Target, a DUF192 domain-containing protein: MFRRSVPDGYALVFPFDGADTQWLHMLFVPFAIDALWLVDGEVRKRKRLAPFVGLGRGRADTVVELPAGAADGVSVGDEVRLVE

Starting binder, an antibody Fv: VH: QVQLQESGPGLVKPSETLSLTCTVSGGSMSYLYYLWGWIRQPPGKGLEWIGSISSSGSASYNPSLKSRVTISVDTSKNQFSLKMNSMTAADTAVYYCARIELFRSSSSGGGYDQYFDYWGQGTLVTVSS VL: QSALTQPPSVSGAPGQRVAISCTGSSASVFAGYSVHWYQQLPRTAPKLLIYGSNKRPSGVPDRFSGSQSGTSASLVITGLQPEDEADYFCQSADVIRGRLVFGTGTKVTVL

Here is the predicted structure of the unmutated complex.
């Protein structure tokens, strides 16, 4: 298991009640992002979402969104936590 | 606290180009989930979104104005700007700059809501000969 | 016509309740997007009043509340005060036309 830290304010973090399928879309969003679907802090999916047309889904109790490129070294199975 | 301030000429001749600058203070433009927008309001009338730009320079425009509008950004100066070509009397309005916050919630259907959380004071632009 | 329609005016006495509707011209206007509300006091810039359908930013009194259902949203002001006399605009997205849209605006008069 590989642990990664993401500075607070660098990412958007969306917690949910329990793990379920979470959809993300990029309509009206003029920039790309890297999205991480987490269950219990573990990355279950990583996907780059293109501007305007990006679409992704994955099982998650938390979704983390980063600037495009920021998750290039992140793999499914890694542990992710916020760092202040 | 973030503040936005419009600057530029208050009078523009018909057929000429409007050029406005918005200066952002009390905060950085670098956060990914802010966009920077222009809105106008003809006297006594409602609000019209003109367009928005990300800090990386990717812009979206109201389709009704797209052919004559360019928005640009210079994050090193904490500024973004509006150019609108071929001005007519119908373009007389108060022009506002504003910060747009992108927000996902369980109610947003997997997309981003976009709303204008901070506004400049506005600048009246009159198109007159 | 406008994608978001509001009554042109509503009025109430101090202490009363007023409600302002915001109605989308088609289901595509609210298609998965929340409605946001702005207050514009006379000769001032608009100010965010409600976002995400029902959330108040810090500093907005709890007498302002919002709700959304289907193609309709509502802003409610309870305990109406003289300083609430202003124009109120809703705002959302028009997915089909690819734009952010404001409602037609409602003037609130305090009697």
């Amino acid at each position: 298991m590989f642990r990664r830290s993401v500075p607070d304010g660098y990412a958007l973090v969306f917690p949910f009640d329990g793990a379920d399928t979470q959809w993300l879309h990029m309509l009206f969003v003029p920039f790309a992002i890297d999205a991480l679907w987490l269950v219990d802090g573990e990355v279950r999916k990583r996907k780059r979402l293109a501007p305007f047309v990006g679409l992704g889904r994955g099982r998650a109790d938390t979704v983390v969104e980063l600037p495009a490129g920021a998750a290039d070294g992140v793999s499914v199975g890694d542990e992710v936590r916020l760092v202040e | 606290q973030v503040q936005l301030q419009e600057s530029g000429p208050g009078l523009v001749k018909p057929s000429e180009t409007l050029s406005l600058t918005c200066t952002v203070s009390g905060g950085s433009m670098s956060y990914l989930y802010y966009l920077w927008g222009w809105i106008r309001q003809p006297p006594g009338k409602g609000l019209e979104w003109i367009g928005s730009i990300s800090s990386s320079g990717s812009a979206s425009y109201n389709p009704s104005l797209k052919s004559r509008v360019t928005i640009s950004v210079d994050t090193s100066k904490n500024q973004f700007s509006l150019k609108m070509n071929s001005m007519t009397a119908a373009d007389t309005a108060v022009y506002y700059c504003a910060r747009i916050e992108l927000f996902r919630s369980s109610s947003s259907g997997g997309g981003y809501d976009q709303y204008f959380d901070y506004w400049g004071q506005g600048t009246l632009v009159t198109v007159s000969s | 016509q406008s994608a978001l329609t509001q009554p042109p005016s509503v009025s109430g006495a101090p202490g009363q309740r007023v409600a302002i509707s915001c109605t989308g011209s088609s289901a595509s206007v609210f298609a998965g997007y929340s409605v946001h509300w702005y207050q514009q006091l006379p000769r001032t810039a608009p100010k965010l009043l409600i976002y995400g359908s029902n959330k108040r930013p810090s500093g907005v009194p709890d007498r302002f509340s919002g709700s959304q259902s289907g193609t309709s949203a509502s802003l409610v002001i309870t305990g109406l005060q003289p300083e609430d006399e202003a124009d109120y605009f809703c705002q959302s997205a028009d997915v089909i036309r690819g734009r952010l849209v404001f409602g037609t605006g409602t003037k609130v008069t305090v009697l």

The site combines strand residues of the target (L12, F14, T21 to H25, I33, E65 to P67) with loop residues (G9 to A11, F16, M26 to A32, P51, F52). All structures and binding effects here come from computation, not measurement.

HC and LC mark the binder's heavy and light chains, each numbered sequentially. Every variant is built on and compared with the incumbent, the best design so far. Initially that is the starting Fv, which cannot be placed on the target with confidence.

## HC position 109

Is HC G109N, in CDR-H3, expected to increase affinity? No, essentially no change is expected. The asparagine adds an amide where glycine had no side chain, but only grazes target H25. The starting Fv remains the incumbent.

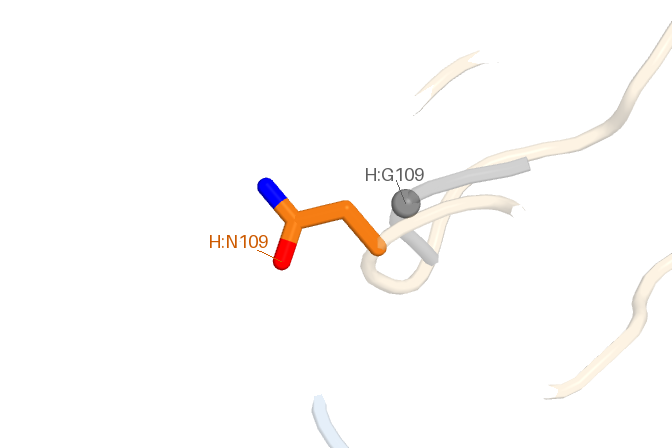
HC G109N, with the old side chain gray and the new one orange; target residues, blue in these close-ups, are too distant to appear here. These views use one predicted model apiece and draw its polar contacts as dashes; the text counts only contacts that most of the models share.

## CDR-H1 and the light chain

Do HC Y33V, LC Y33L and LC V95F together sacrifice binding strength? No, predicted strength is preserved. In CDR-H1, HC V33 rests against target L12. LC L33 in CDR-L1 skims target F28, and LC F95 in CDR-L3 meets target L27 and F28. These nonpolar pairings are chemically reasonable but bring no net gain, so none is kept.

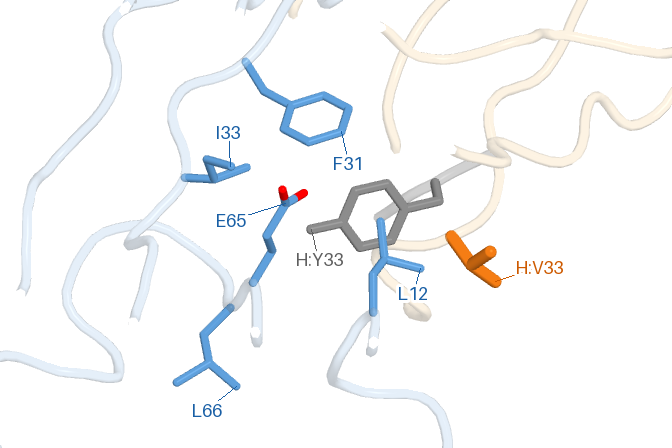
HC Y33V beside target L12, F31, I33, E65 and L66.

## Arginine at HC 109

Can I order HC G109R without worrying about losing binding? Yes, predicted binding holds steady. Despite its reach, arginine only brushes target W23 and H25. Neither replacement at this position finds a firm partner, and glycine stays.

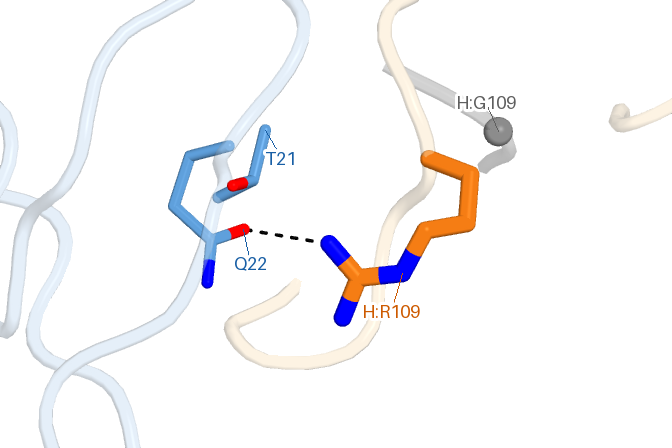
HC G109R near target T21 and Q22.

## Both CDR3 loops

Should I worry that HC G110S, HC Q114V and LC G98F might wreck binding? No, they seem to leave predicted binding alone. The variant's placement is as uncertain as the incumbent's, so there are no reliable contacts to interpret. The mutations are set aside.

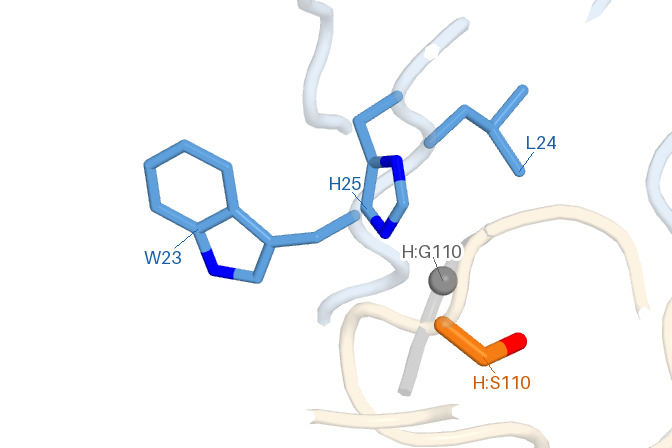
HC G110S near target W23, L24 and H25.

## HC position 104

Is HC R104Q expected to raise affinity? No, it is expected to stay about the same. Glutamine removes a positive charge from CDR-H3 and lies against target F14. The arginine's partners are still unknown, so the trade is hard to judge. R104 is retained.

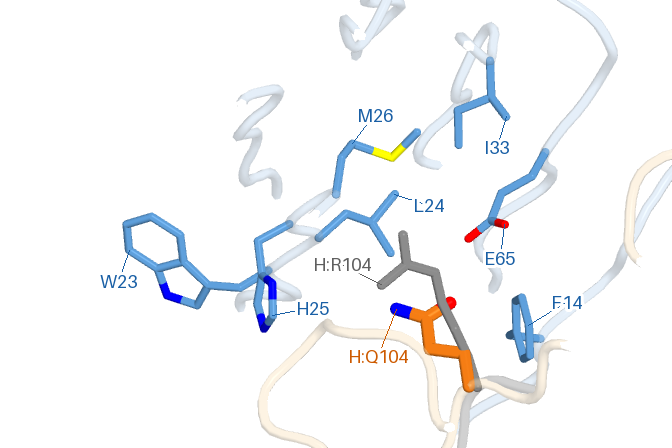
HC R104Q among target F14, L24, H25 and E65.

## HC position 58

Does HC S58D cost binding strength? No, computed strength is about the same. It adds a negative charge to CDR-H2, but neither version docks convincingly, so little can be said about the chemistry. The incumbent stands.

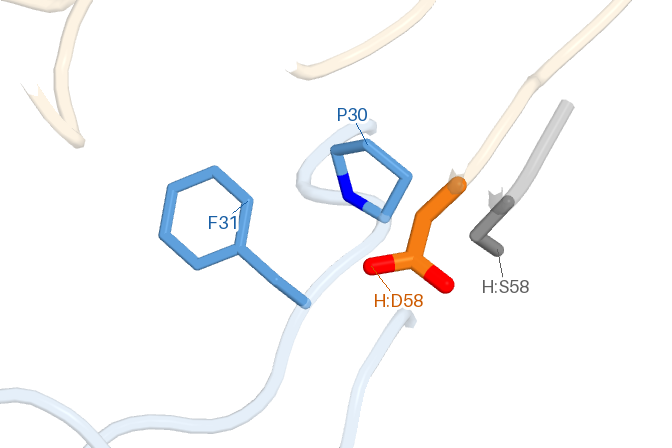
HC S58D beside target P30 and F31.

## Across the heavy-chain loops

Can I order HC L32Y, S58W and R104L together without losing binding? Yes, binding is predicted to hold steady. HC Y32 lies against target F31, I33, L66 and P67 and hydrogen-bonds to the backbone of target E65 and L66. HC W58 covers target P30 and F52, while HC L104 meets target F14 and L24. The contacts look favorable and do not explain the lack of gain. The set is dropped.

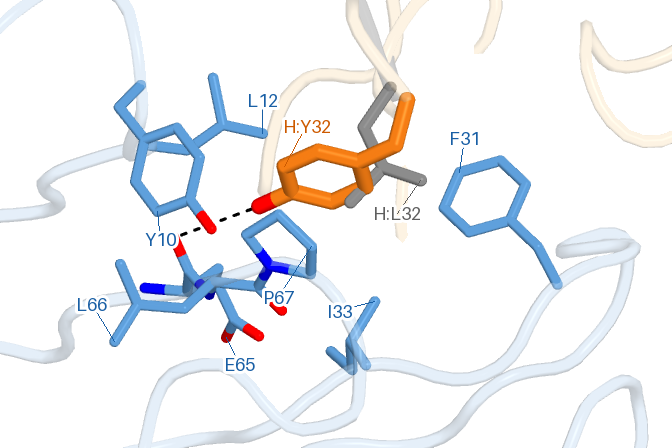
HC L32Y among target F31, I33, E65, L66 and P67.

## HC position 111

Is there reason to fear that HC G111R will spoil binding? No, the prediction hardly moves. The new CDR-H3 arginine leans on target H25, but that contact brings no evident benefit, and glycine is kept.

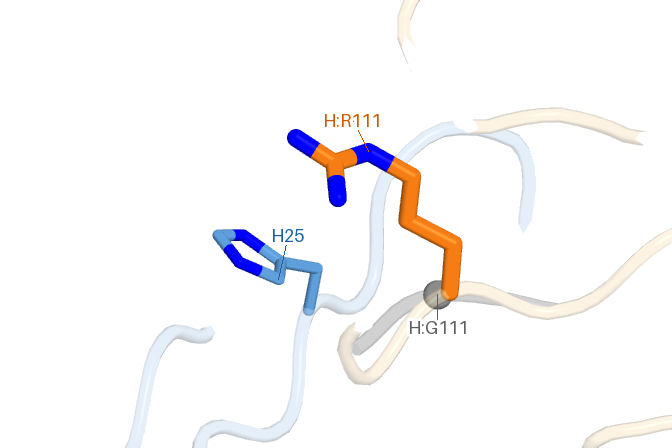
HC G111R beside target H25.

## HC position 60

Is HC S60R expected to increase affinity? No, no real change is expected. With this long, charged side chain in CDR-H2, the Fv still has no dependable placement. The starting design remains the incumbent.

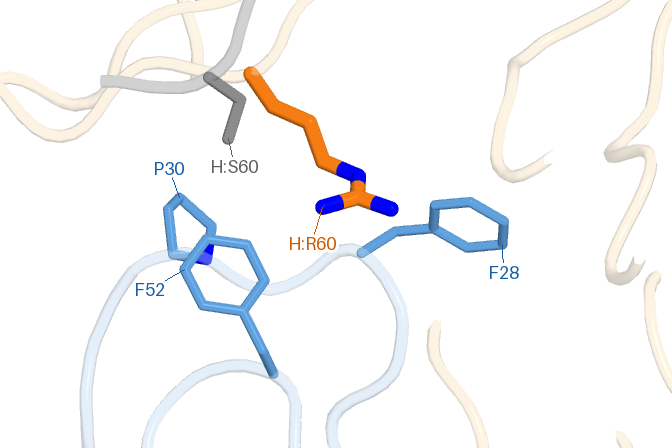
HC S60R near target F28, P30 and F52.

## Methionine at HC 60

Does HC S60M sacrifice binding strength? No, predicted strength improves. Where the serine had no assignable contacts, methionine nestles against target F28, P30 and F52. A flexible, nonpolar side chain suits these rings and probably helps anchor the Fv in a way that small, polar serine and charged arginine do not. This variant becomes the incumbent.

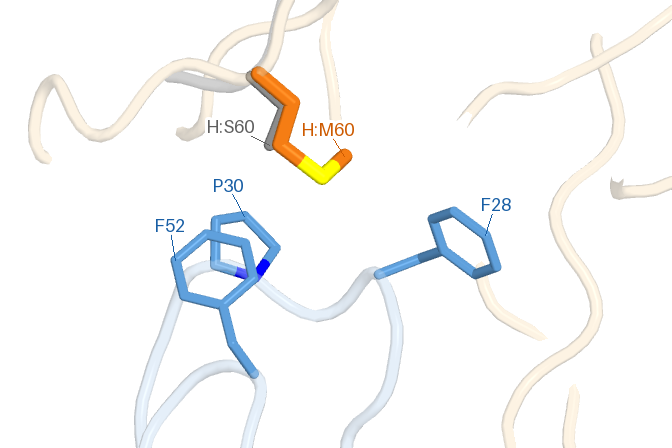
HC S60M against target F28, P30 and F52.

## HC position 112

Can I order HC Y112W without worrying about binding? Yes, computed binding holds level. The CDR-H3 tyrosine touches target V29 and hydrogen-bonds to target E65. Tryptophan gives up that bond but spreads over target L12, V29 and E65, and HC Y33 gains a hydrogen bond to the E65 backbone. The gains and loss may cancel. Tyrosine stays.

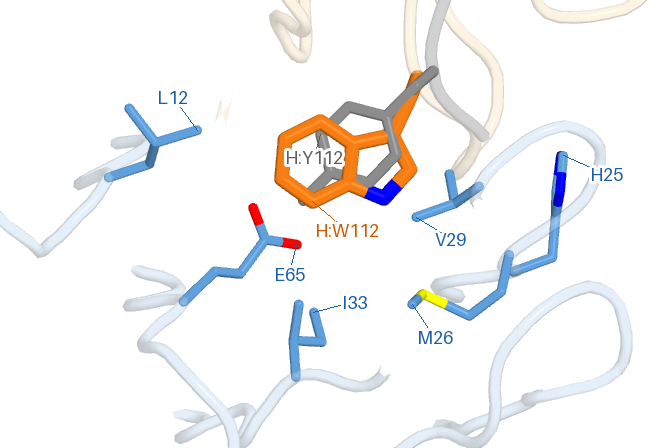
HC Y112W among target L12, V29 and E65.

## CDR-H2 and the light chain

Should I worry about combining HC M60I, LC Y33V and LC R99M? No, predicted binding is left much as it was. HC I60 keeps methionine's contacts with target F28 and F52 but misses P30. LC V33 loses the tyrosine's contact with target F28, and LC M99 skims that ring just as arginine did. Another hydrophobic residue thus seems tolerable at HC 60, though it is not tested alone. Nothing is carried forward.

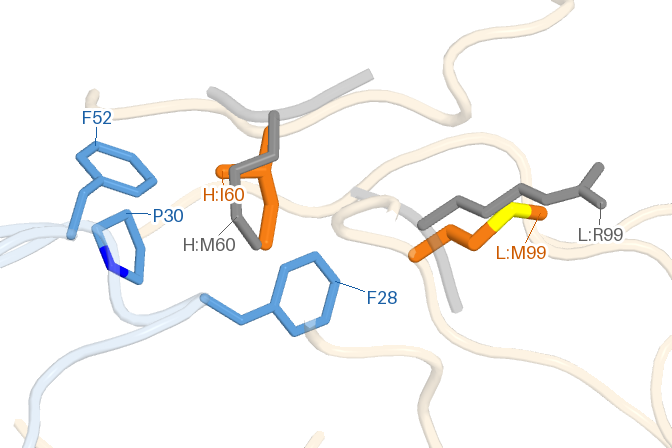
HC M60I and LC R99M near target F28, P30 and F52.

## Aspartate at HC 58

With HC M60 in place, is HC S58D expected to increase affinity? No, no appreciable change is expected. Serine touches target P30 and hydrogen-bonds to its backbone. Aspartate keeps the touch but loses the bond, since its carboxylate cannot donate to a carbonyl. That bond appears dispensable, and the incumbent is unchanged.

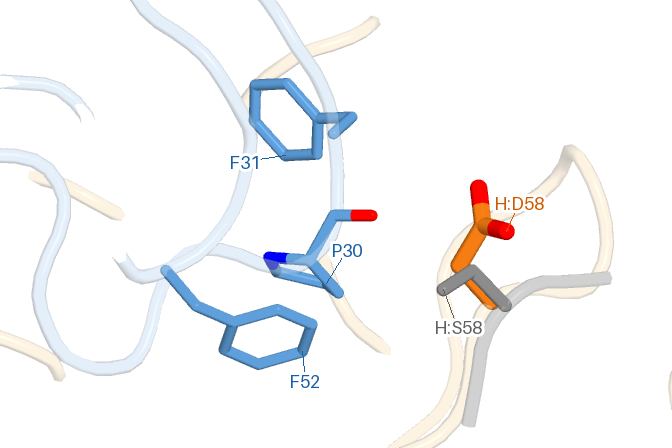
HC S58D near target P30, F31 and F52.

## Leucine at HC 58

Does HC S58L give up binding strength? No, modelled strength improves. Leucine also forfeits serine's hydrogen bond, but fits against both target P30 and P51. Nearby, HC S54 now contacts target P30 and bonds to its backbone. The likely benefit is added nonpolar contact with the prolines while a neighbor supplies the polar bond. Tryptophan here brought no gain in an earlier combination, so bulk alone may not suffice. S58L joins S60M in the incumbent.

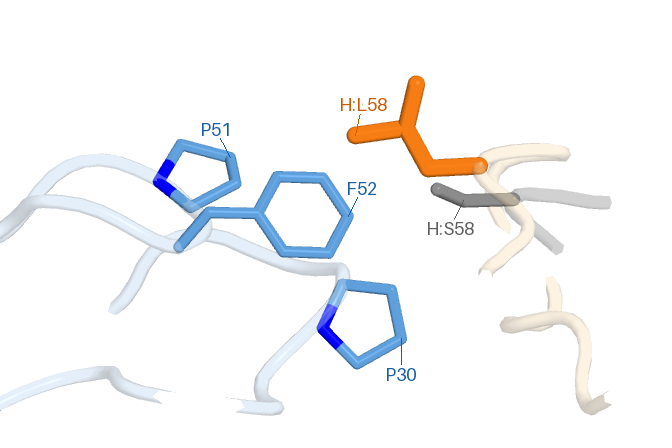
HC S58L beside target P30, P51 and F52.

## HC 54, HC 102 and LC 99

Can I order HC S54R, HC L102F and LC R99T without risking binding? No, predicted binding drops sharply. In CDR-H2, HC R54 touches target F31 but loses serine's contact and backbone bond with target P30, and HC L58 loses target P51. In CDR-H3, HC F102 meets target V29 and F31 as leucine did. LC T99, like arginine, only grazes target F28.

The lost contacts suggest that arginine is too large for HC 54, but crowding by the phenylalanine could also contribute, and no mutation is isolated. All are discarded.

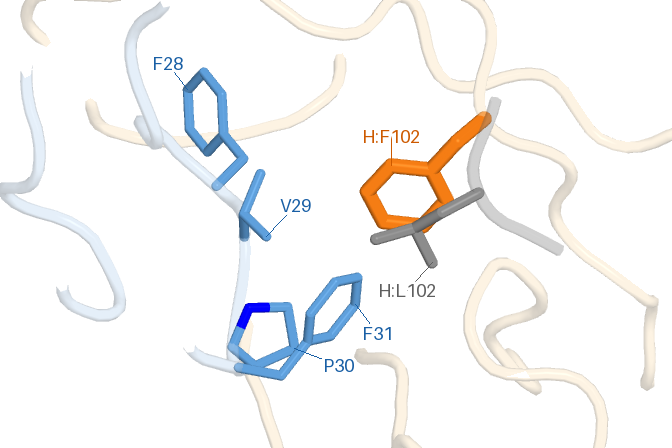
HC L102F near target F28, V29, P30 and F31.

## Lysine at HC 112

Should I be concerned that HC Y112K might ruin binding? No, it is predicted to make little difference. Lysine replaces tyrosine's hydrogen bond to target E65 with a salt bridge but loses target V29, and HC R104 loses its bond to the backbone of target H25. Tyrosine, tryptophan and lysine all engage E65 with similar results, suggesting a tolerant position. Y112 is retained.

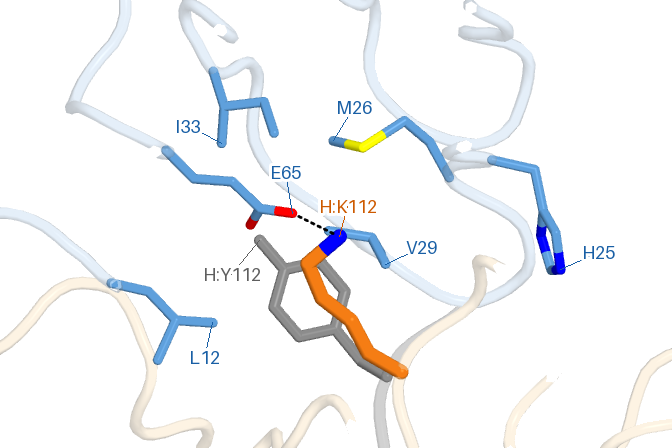
HC Y112K near target V29 and E65.

## HC 32, 33 and 102

Are HC L32T, Y33F and L102V together expected to increase affinity? Yes, an increase is expected. HC T32 keeps leucine's contacts with target F31 and P67. HC F33 retains tyrosine's partners, target L12 and F31, and adds target I33, E65 and L66. HC V102 holds target F31 but releases V29.

Elsewhere, HC Y31 gains contact with target Y10 and a hydrogen bond to the backbone of target G9. Framework residue HC W49 picks up target F28, while LC Y33 and A93 leave it, and HC G110 loses its backbone bond to target H25.

Shedding the hydroxyl may let the ring settle into a mostly nonpolar pocket, with the smaller residues at HC 32 and 102 making room. The credit belongs to the set, which enters the incumbent whole.

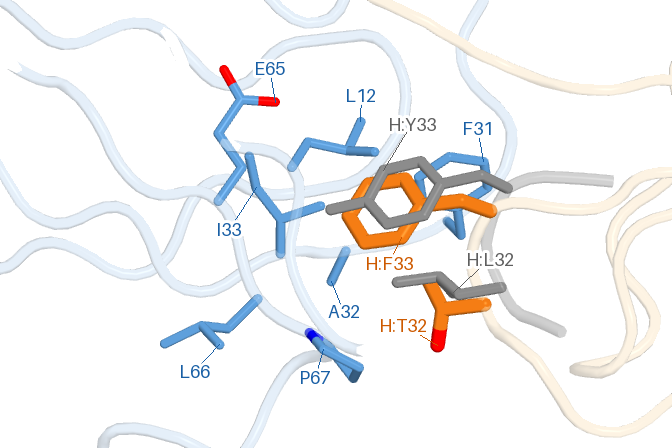
HC Y33F and L32T among target L12, F31, I33, E65, L66 and P67.

## Glutamate at HC 33

Does HC F33E sacrifice binding strength? Yes, the predicted loss is large. Glutamate keeps target F31 but abandons L12, I33, E65 and L66, instead touching target Y10 and P67 and bonding to the Y10 backbone. HC T32 loses target F31 and P67, and HC W49 loses target F28. New contacts near the target's N-terminus, including a salt bridge from HC E101 to target R3, do not compensate.

A negative charge probably fits poorly among nonpolar side chains and beside target E65, shifting the whole interface. Phenylalanine stays.

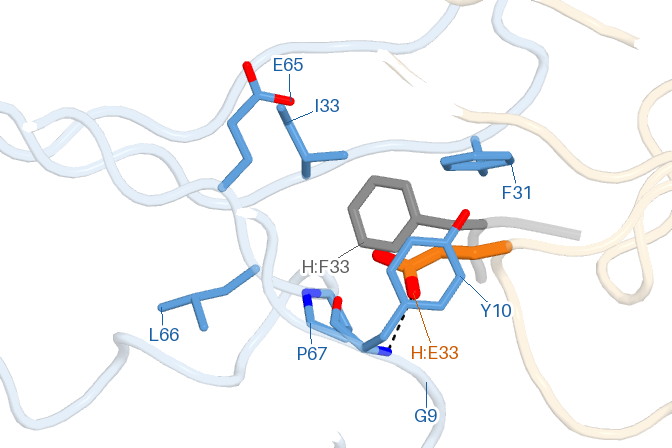
HC F33E near target Y10, F31, E65 and P67.

## What the target wants

The best design carries HC L32T, Y33F, S58L, S60M and L102V, with the light chain unchanged. It is predicted to bind far better than the starting Fv, and its interface is modelled with moderate confidence.

Final sequence: VH: QVQLQESGPGLVKPSETLSLTCTVSGGSMSYTFYLWGWIRQPPGKGLEWIGSISSSGLAMYNPSLKSRVTISVDTSKNQFSLKMNSMTAADTAVYYCARIEVFRSSSSGGGYDQYFDYWGQGTLVTVSS VL: QSALTQPPSVSGAPGQRVAISCTGSSASVFAGYSVHWYQQLPRTAPKLLIYGSNKRPSGVPDRFSGSQSGTSASLVITGLQPEDEADYFCQSADVIRGRLVFGTGTKVTVL

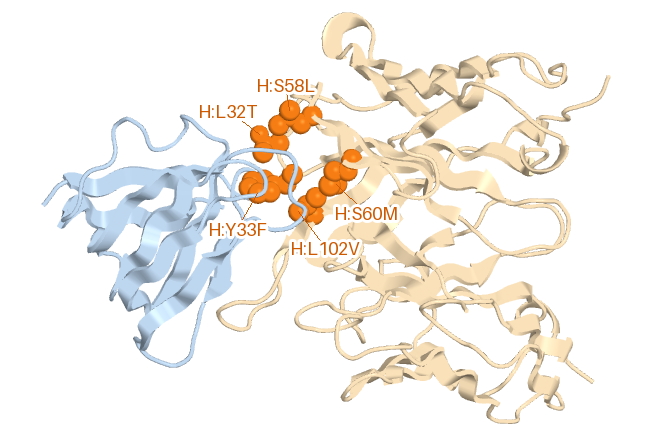
The final complex, with the target pale blue, the binder pale orange and the side chains that differ from the start as orange spheres.

The predictions favor a largely hydrophobic grip on the target loop from F28 to F31, supplied mostly by the heavy chain. The clearest gains come from methionine at HC 60, against target F28, P30 and F52, and leucine at HC 58, against target P30 and P51. On the other side of target F31, they favor phenylalanine at HC 33, reaching target L12, I33 and L66, together with compact threonine and valine at HC 32 and 102.

Polar contacts complete the modelled interface, though their individual worth is less clear. HC S54 bonds to the backbone of target P30, and HC Q114 to that of F28. HC R104 forms a salt bridge with target E65, where HC 112 accepts either an aromatic residue or lysine. LC V95 and L100 add nonpolar contact with target L27 and F28 respectively.

The predictions argue against an acidic residue at HC 33 and, with less certainty about the cause, against enlarging HC 54 and 102 together. They show no reward for adding charge at HC 58, 60, 109 or 111.